The target is the Enhancer of rudimentary homolog protein from Mesangiospermae.

Target sequence: MANRHTIILMQTSQNRATRTFMDYDSISQAMDGICGLYERKLKELNPAVRNITYDIADLYNFIDGLADMCALVYDHSVKAYLPYDRQWIKQRTFQQLKKLAH

Starting nanobody, numbered sequentially along the chain: DVQLVESGGGLVQPGGSLRLSCAASGFAVSDLEVGWFRQAPGKEREFIGAIKASDDIIFYAVSVKGRFTISRDNSKNTLYLQMNSLRPEDTAVYYCAALETDADTGEETRYWGQGTLVTVSS

Here is the predicted structure of the unmutated complex.
């Protein structure tokens, strides 16, 4: 099964110096990476809390709070990266967090 | 062999509390992603929440956050669901589940308990 290389482009604040990218071997790994960014932020903001908890609304607020975000996902049939927006990313992160159900 | 056995279900009044247990065997509850689901009569199975294997980070469905608490006791190899402020809408069969991911292949295997019934009625 061919994995689809996935690039996440983001700017975390209005400051252009916060522009960055991350790349992953698959969509699934990219969604884990995005959730991990939020989870690390939660740990940093709540260093005394042992059991960090959140729901999907919390994650969506984090994603919506980024100045810019999109994904580029390699498509083997067209041999090119296709762009996906913030809403697509939100839906995929939710699917990844519920993967126990699938 | 992996097994999950739920217990603690029963009849409870609205506003009441109930604690469910899920005894695990064949794996350590700290090693896999584990969580709770429920299925009300005539409805699809609903995700309640899950604990990640290594970080103890807990993700909840919006419908239960603030009322339900998931925890695990590694010494008893048991997963818990504490349910507070129960409502008639919480009436369902409650299931625990585990997700095993093969470290070499990435293959995912899911294990389910047989369920325990919770009825919330006056």
């Amino acid at each position: 099964m061919a994995n689809r290389h996935t690039i996440i482009l983001m700017q975390t604040s209005q400051n252009r110096a916060t522009r960055t990218f991350m790349d992953y071997d698959s969509i699934s790994q990219a969604m884990d990476g995005i959730c991990g960014l939020y989870e690390r932020k939660l740990k940093e903001l709540n260093p005394a809390v042992r059991n960090i908890t959140y729901d999907i609304a919390d994650l969506y607020n984090f994603i919506d709070g980024l100045a810019d975000m999109c994904a580029l996902v390699y498509d083997h049939s067209v041999k090119a990266y296709l762009p996906y927006d913030r809403q697509w990313i939100k839906q995929r992160t939710f699917q990844q967090l519920k993967k126990l159900a699938h | 062999d992996v097994q999950l056995v739920e217990s603690g279900g029963g009849l409870v009044q609205p506003g009441g509390s109930l604690r469910l247990s899920c005894a695990a065997s064949g794996f350590a509850v700290s090693d896999l992603e584990v969580g709770w689901f429920r299925q009300a009569p005539g409805k699809e199975r609903e995700f309640i929440g899950a604990i990640k294997a290594s970080d103890d980070i807990i993700f909840y469905a919006v419908s239960v956050k603030g009322r339900f608490t998931i925890s695990r006791d590694n010494s008893k190899n048991t997963l818990y669901l504490q349910m507070n402020s129960l409502r008639p809408e919480d009436t369902a069969v409650y299931y625990c589940a585990a997700l095993e991911t093969d470290a070499d292949t990435g293959e995912e295997t899911r294990y389910w308990g047989q369920g325990t019934l919770v009825t919330v009625s006056s």

The structures here were computed rather than measured, so every effect on binding is a prediction.

The first trial, F59Y in the nanobody's CDR2, gave weaker predicted binding than the starting design. Phe59 had nestled among the target's Tyr54, Asp55, Ile56, Phe94 and Leu97, a mostly hydrophobic group. Tyrosine adds a hydroxyl that may be costly to bury there, although the variant could not be placed on the target reliably enough to check.

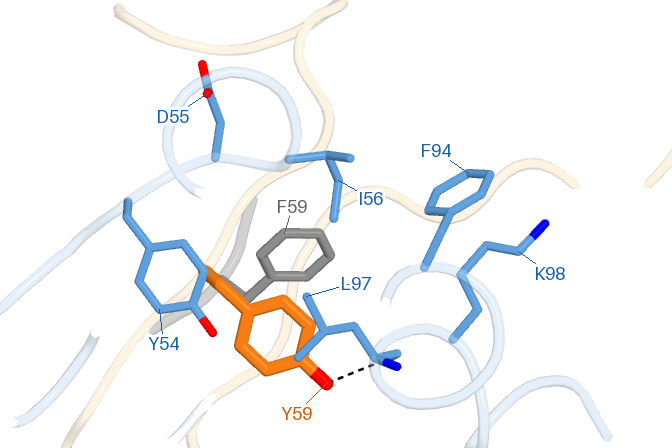
F59Y with the old side chain in gray, the new one in orange, and target residues including Tyr54, Ile56, Phe94 and Leu97 in blue. These views use one predicted model apiece and draw its polar contacts as dashes; the text follows the consensus of the predictions, so the two can differ.

With R110D in CDR3, predicted affinity fell sharply. Arg110 had donated hydrogen bonds to the backbone of the target's Lys99 and Leu100, near the end of a helix, and rested against its His102. No dependable complex emerged for the variant. A helix's C-terminal end exposes carbonyl oxygens and favors positive charge, so a short, negative aspartate was probably a poor match.

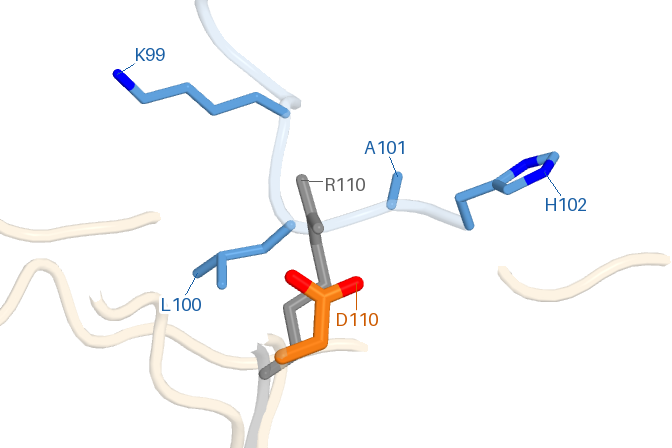
R110D beside target residues Lys99, Leu100, Ala101 and His102.

R110Q was also inferior to the start by the score. Glutamine can donate hydrogen bonds, but it lacks the charge and reach that arginine brought to the target's backbone. Either loss could have mattered, and the model was too uncertain to show new contacts.

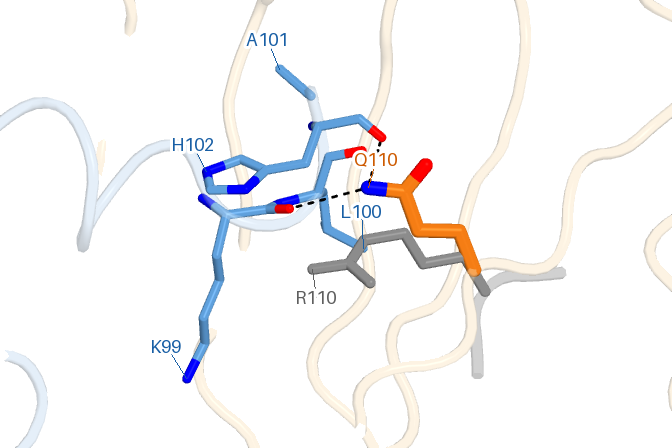
R110Q with the target's Lys99 through His102.

The predicted effect of R110S was negative. Serine is neutral and probably too short to reach the target's Lys99 and Leu100 as arginine had, though the variant's binding geometry remained unresolved.

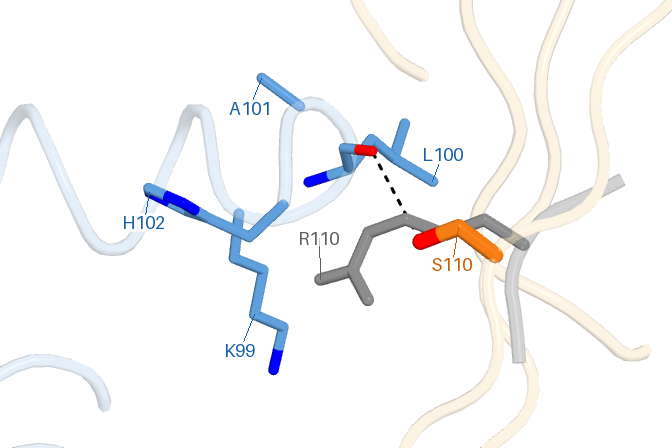
R110S near Lys99, Leu100, Ala101 and His102 of the target.

Elsewhere in CDR3, A97S made predicted binding much weaker. The methyl group of Ala97 had sat against the target's Leu100. Serine is only a little larger, which suggests that this hydrophobic contact had little tolerance for polarity or extra volume. The variant had no trustworthy placement to inspect.

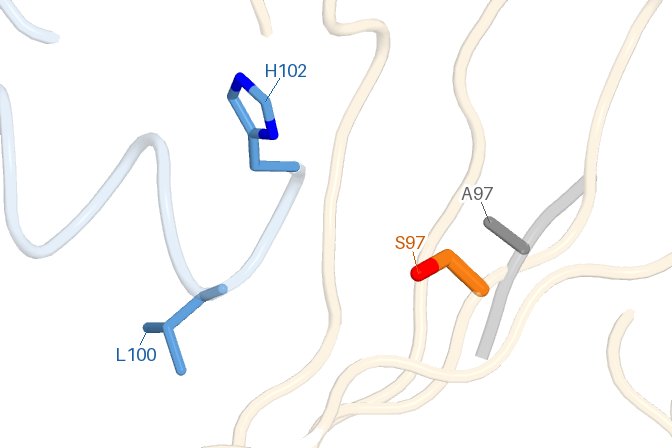
A97S with target residues Leu100 and His102.

A97Y had a strongly negative predicted effect as well, and its complex was just as uncertain. An aromatic ring probably could not fit where alanine had met the target's Leu100. Together, the two mutations pointed to a snug site suited to a small, nonpolar side chain.

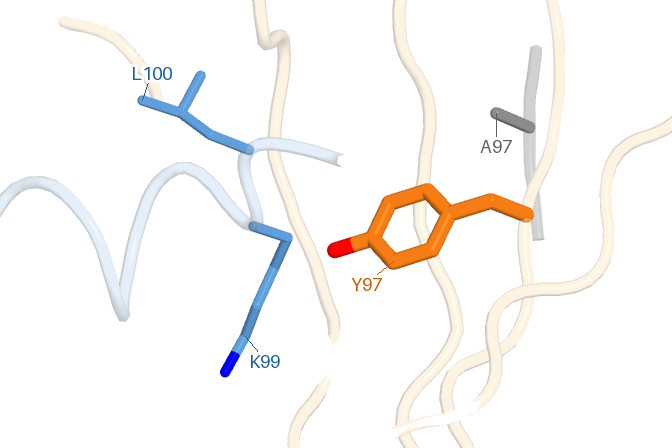
A97Y next to the target's Lys99 and Leu100.

Predicted affinity fell steeply with L99D, also in CDR3. The nanobody's Leu99 had lain against the target's Lys99 and Leu100. An aspartate might seem a natural partner for that lysine, but no convincing bound arrangement appeared. The likely cost was replacing a nonpolar surface with a charge beside the target's leucine.

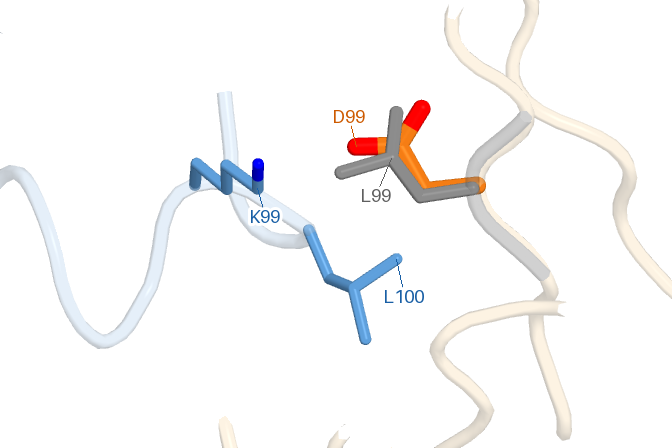
L99D alongside target residues Lys99 and Leu100.

In CDR2, D55W weakened predicted binding. The nanobody's Asp55 had formed a salt bridge with the target's Lys43 while sitting near the like charge of its Glu39. Tryptophan would remove both the attraction and the repulsion. Its own contacts were unclear, but the result suggests that the salt bridge was worth more than the relief, or that the ring was too bulky.

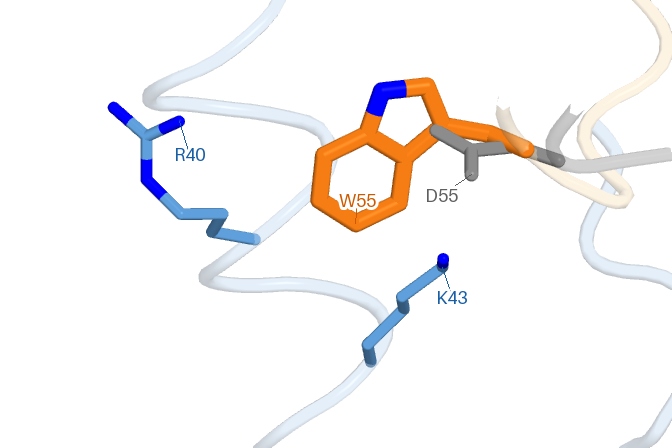
D55W with the target's Arg40 and Lys43.

F59M was far inferior to the start by the score. Methionine is hydrophobic, but its flexible chain probably could not reproduce the broad contact that phenylalanine made with the target's Tyr54, Phe94 and their neighbors. The modeling did not settle on how this variant would sit.

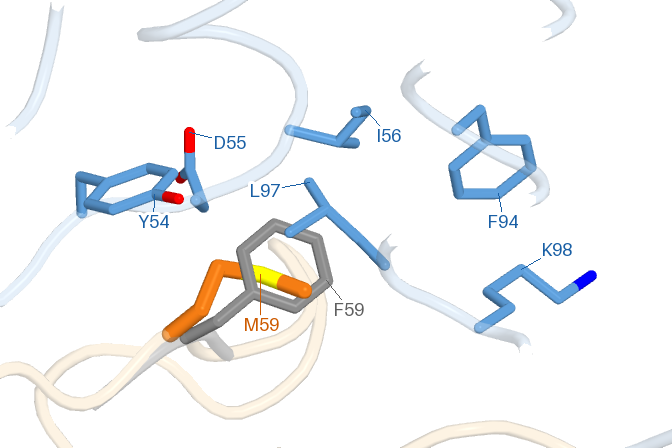
F59M among target residues including Tyr54, Ile56, Phe94 and Leu97.

With R110Y, predicted affinity fell. Tyrosine offers length and one hydrogen bond donor, but lacks the positive charge that arginine held near the end of the target's helix. With no reliable structure for the variant, that explanation remained an inference.

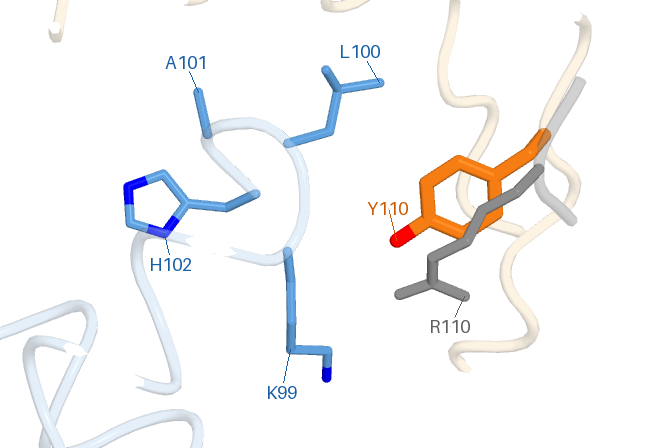
R110Y beside the target segment from Lys99 to His102.

F59W left predicted binding much weaker and the bound orientation in doubt. Tryptophan kept the position aromatic, but its double ring may have been too large for the space among the target's Tyr54, Ile56, Phe94 and Leu97. This site seemed to select for phenylalanine's shape as well as its hydrophobicity. The starting design was still the running best.

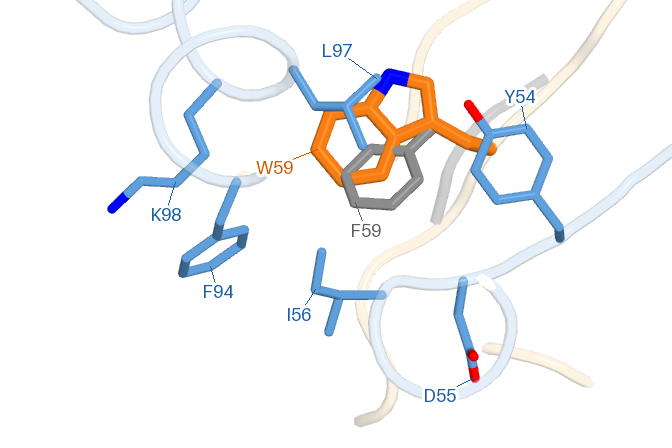
F59W with Tyr54, Ile56, Phe94, Leu97 and neighboring target residues.

With D56N in CDR2, predicted affinity rose, and the variant became the running best. Asp56 had only grazed the target's Asn51 and Ile52. Asn56 settled against that asparagine and formed a backbone-to-backbone hydrogen bond with the isoleucine, extending the pairing that the nanobody's Ile58 and Tyr60 already made with this target strand. Because the new bond joined main-chain atoms, the neutral side chain probably helped indirectly, by letting the loop sit closer.

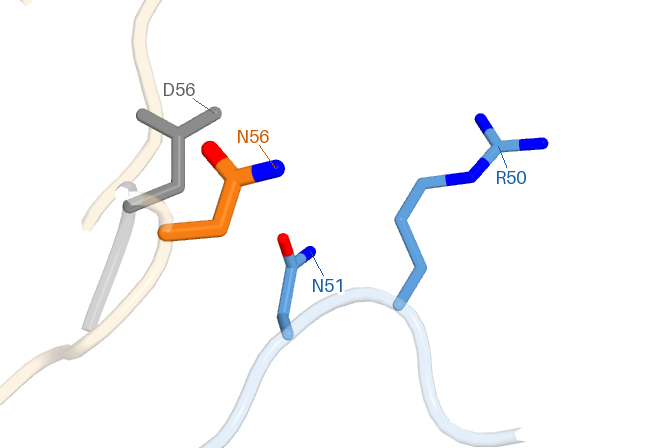
D56N near target residues Arg50 and Asn51.

R110K, made on top of D56N, had a negative predicted effect. Lysine kept hydrogen bonds to the backbone of the target's Lys99 and Leu100, added one to its His102, and lay against both Leu100 and His102. Those contacts did not explain the decline. Arginine's broad, flat guanidinium group may simply suit the helix end better than a single amine.

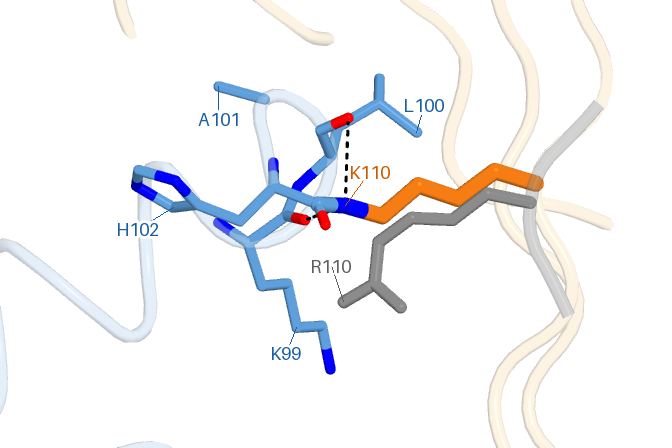
R110K with the target's Lys99, Leu100, Ala101 and His102.

L99K was inferior to the running best by the score. In that design, the nanobody's Leu99 touched the target's Lys99. The new lysine met the target's Leu100 instead, and the nanobody's Asn56 lost its backbone bond to the target's Ile52. Repulsion between the two lysines may have shifted the fit.

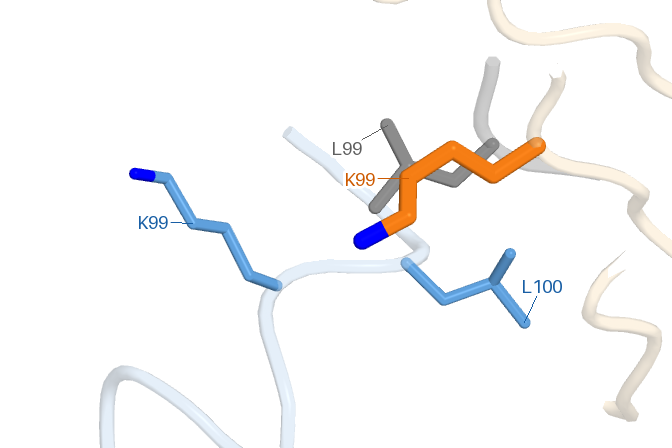
L99K beside Lys99 and Leu100 of the target.

Predicted binding was also weaker with L99Y. Tyrosine contacted the target's Leu100 as well as its Lys99, but the nanobody's Arg110 lost its hydrogen bond to the backbone of that leucine. The larger ring may have gained contact at its neighbor's expense, and the running best kept Leu99.

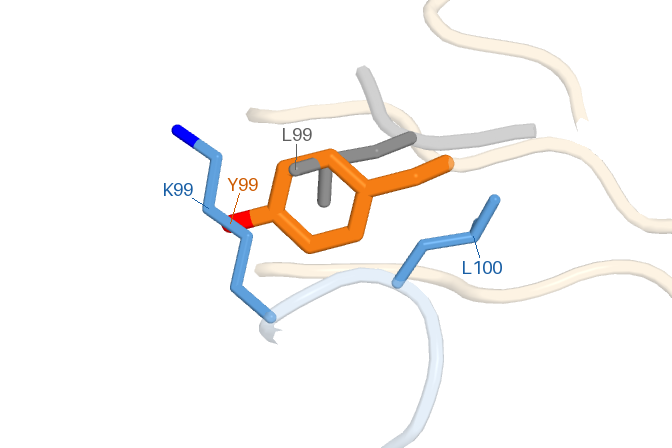
L99Y with target residues Lys99 and Leu100.

D55E gave stronger predicted binding and joined D56N in the running best. Glutamate preserved the salt bridge to the target's Lys43, although it came near the like-charged Glu39 on the target, and the nanobody's Ile57 lost contact with the target's Tyr54. The contacts alone did not account for the gain. One possibility is that the longer side chain reached the lysine with less strain.

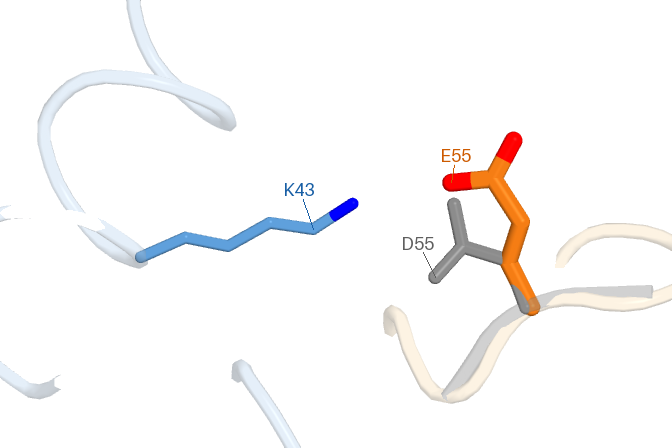
D55E next to the target's Lys43.

For A98Y in CDR3, the predicted effect was positive, and the mutation was carried forward with D55E+D56N. Like alanine, tyrosine only brushed the target's Leu100, and the changes appeared elsewhere. The nanobody's Glu108 gained a salt bridge and close contact with the target's Lys99, and its Phe47 reached the target's Ala101. Meanwhile, the target's Leu100 lost its contact with the nanobody's Phe37 and its backbone bond to Arg110. Tyrosine may therefore have acted by adjusting how CDR3 sat against the helix.

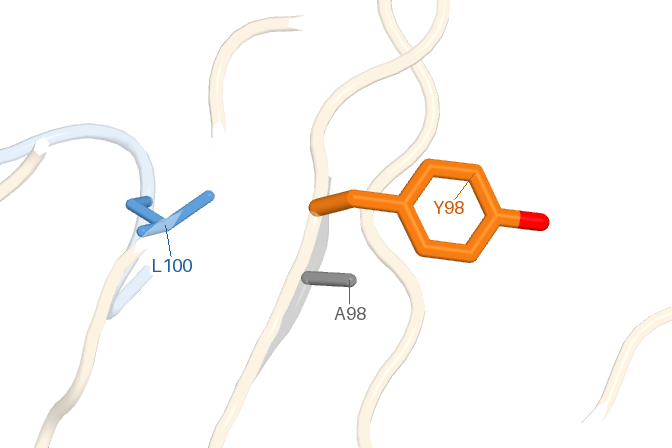
A98Y with target residue Leu100.

S30R in CDR1 left predicted affinity essentially unchanged and was not kept. Neither serine nor arginine made a consistent contact with the target, which probably explains why such a different side chain mattered so little.

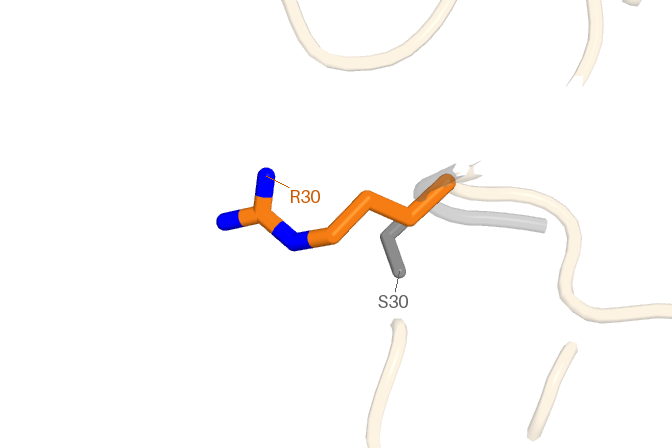
S30R, with no target residue near enough to be drawn.

K52Y in CDR2 was far inferior to the running best by the score. Lys52 had formed a salt bridge with the target's Glu39, which a neutral tyrosine cannot do. The variant yielded no credible complex, but the size of the drop suggests that this charge pair was an important anchor.

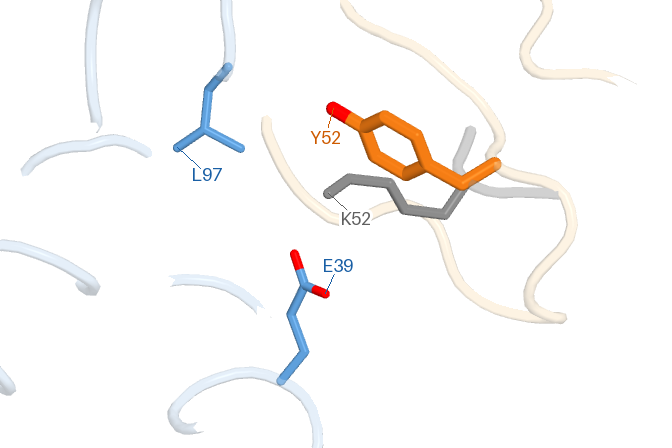
K52Y laid onto the earlier design's pose, with the target's Glu39 and Leu97.

The best design overall was D55E+D56N+A98Y. Its predicted binding was much stronger than that of the start, and its interface was modeled with confidence.

Final sequence: DVQLVESGGGLVQPGGSLRLSCAASGFAVSDLEVGWFRQAPGKEREFIGAIKASENIIFYAVSVKGRFTISRDNSKNTLYLQMNSLRPEDTAVYYCAYLETDADTGEETRYWGQGTLVTVSS

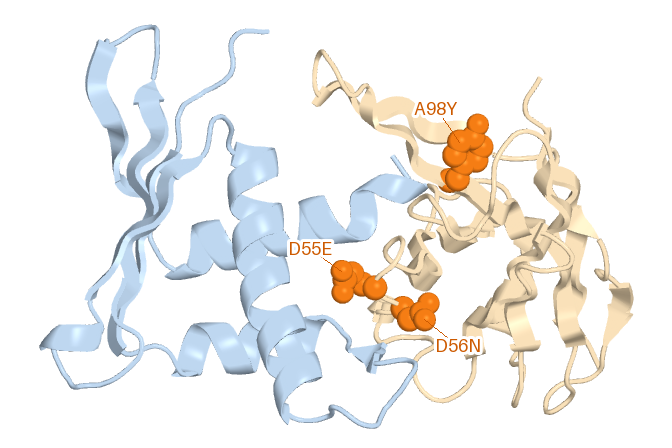
The whole final complex, with the target in pale blue, the nanobody in pale orange, and the side chains that differ from the start as orange spheres.

Taken together, the predictions favor a binder that pairs its backbone with the target's Ile52 to Tyr54 strand, here through Asn56, Ile58 and Tyr60, and sets Phe59 among the target's Tyr54, Ile56, Phe94 and Leu97. Around that core they favor complementary charges: Lys52 for the target's Glu39, and an acid at binder position 55, preferably glutamate, for its Lys43. The final model also paired Lys65 with the target's Asp55 and Asp58, and Glu108 with its Lys99, though neither binder position was varied.

Along the target's last helix, the predictions favor a small Ala97, a nonpolar Leu99 and an Arg110 that reaches the exposed backbone at its end. The nanobody's Phe37 and Phe47 add framework contacts there, and Tyr98 appears to help indirectly. The predictions argue against changing the shape of Phe59, adding bulk or polarity at binder position 97, putting a charge or a large ring at 99, replacing Arg110 even with lysine, and giving up the salt bridges at 52 and 55.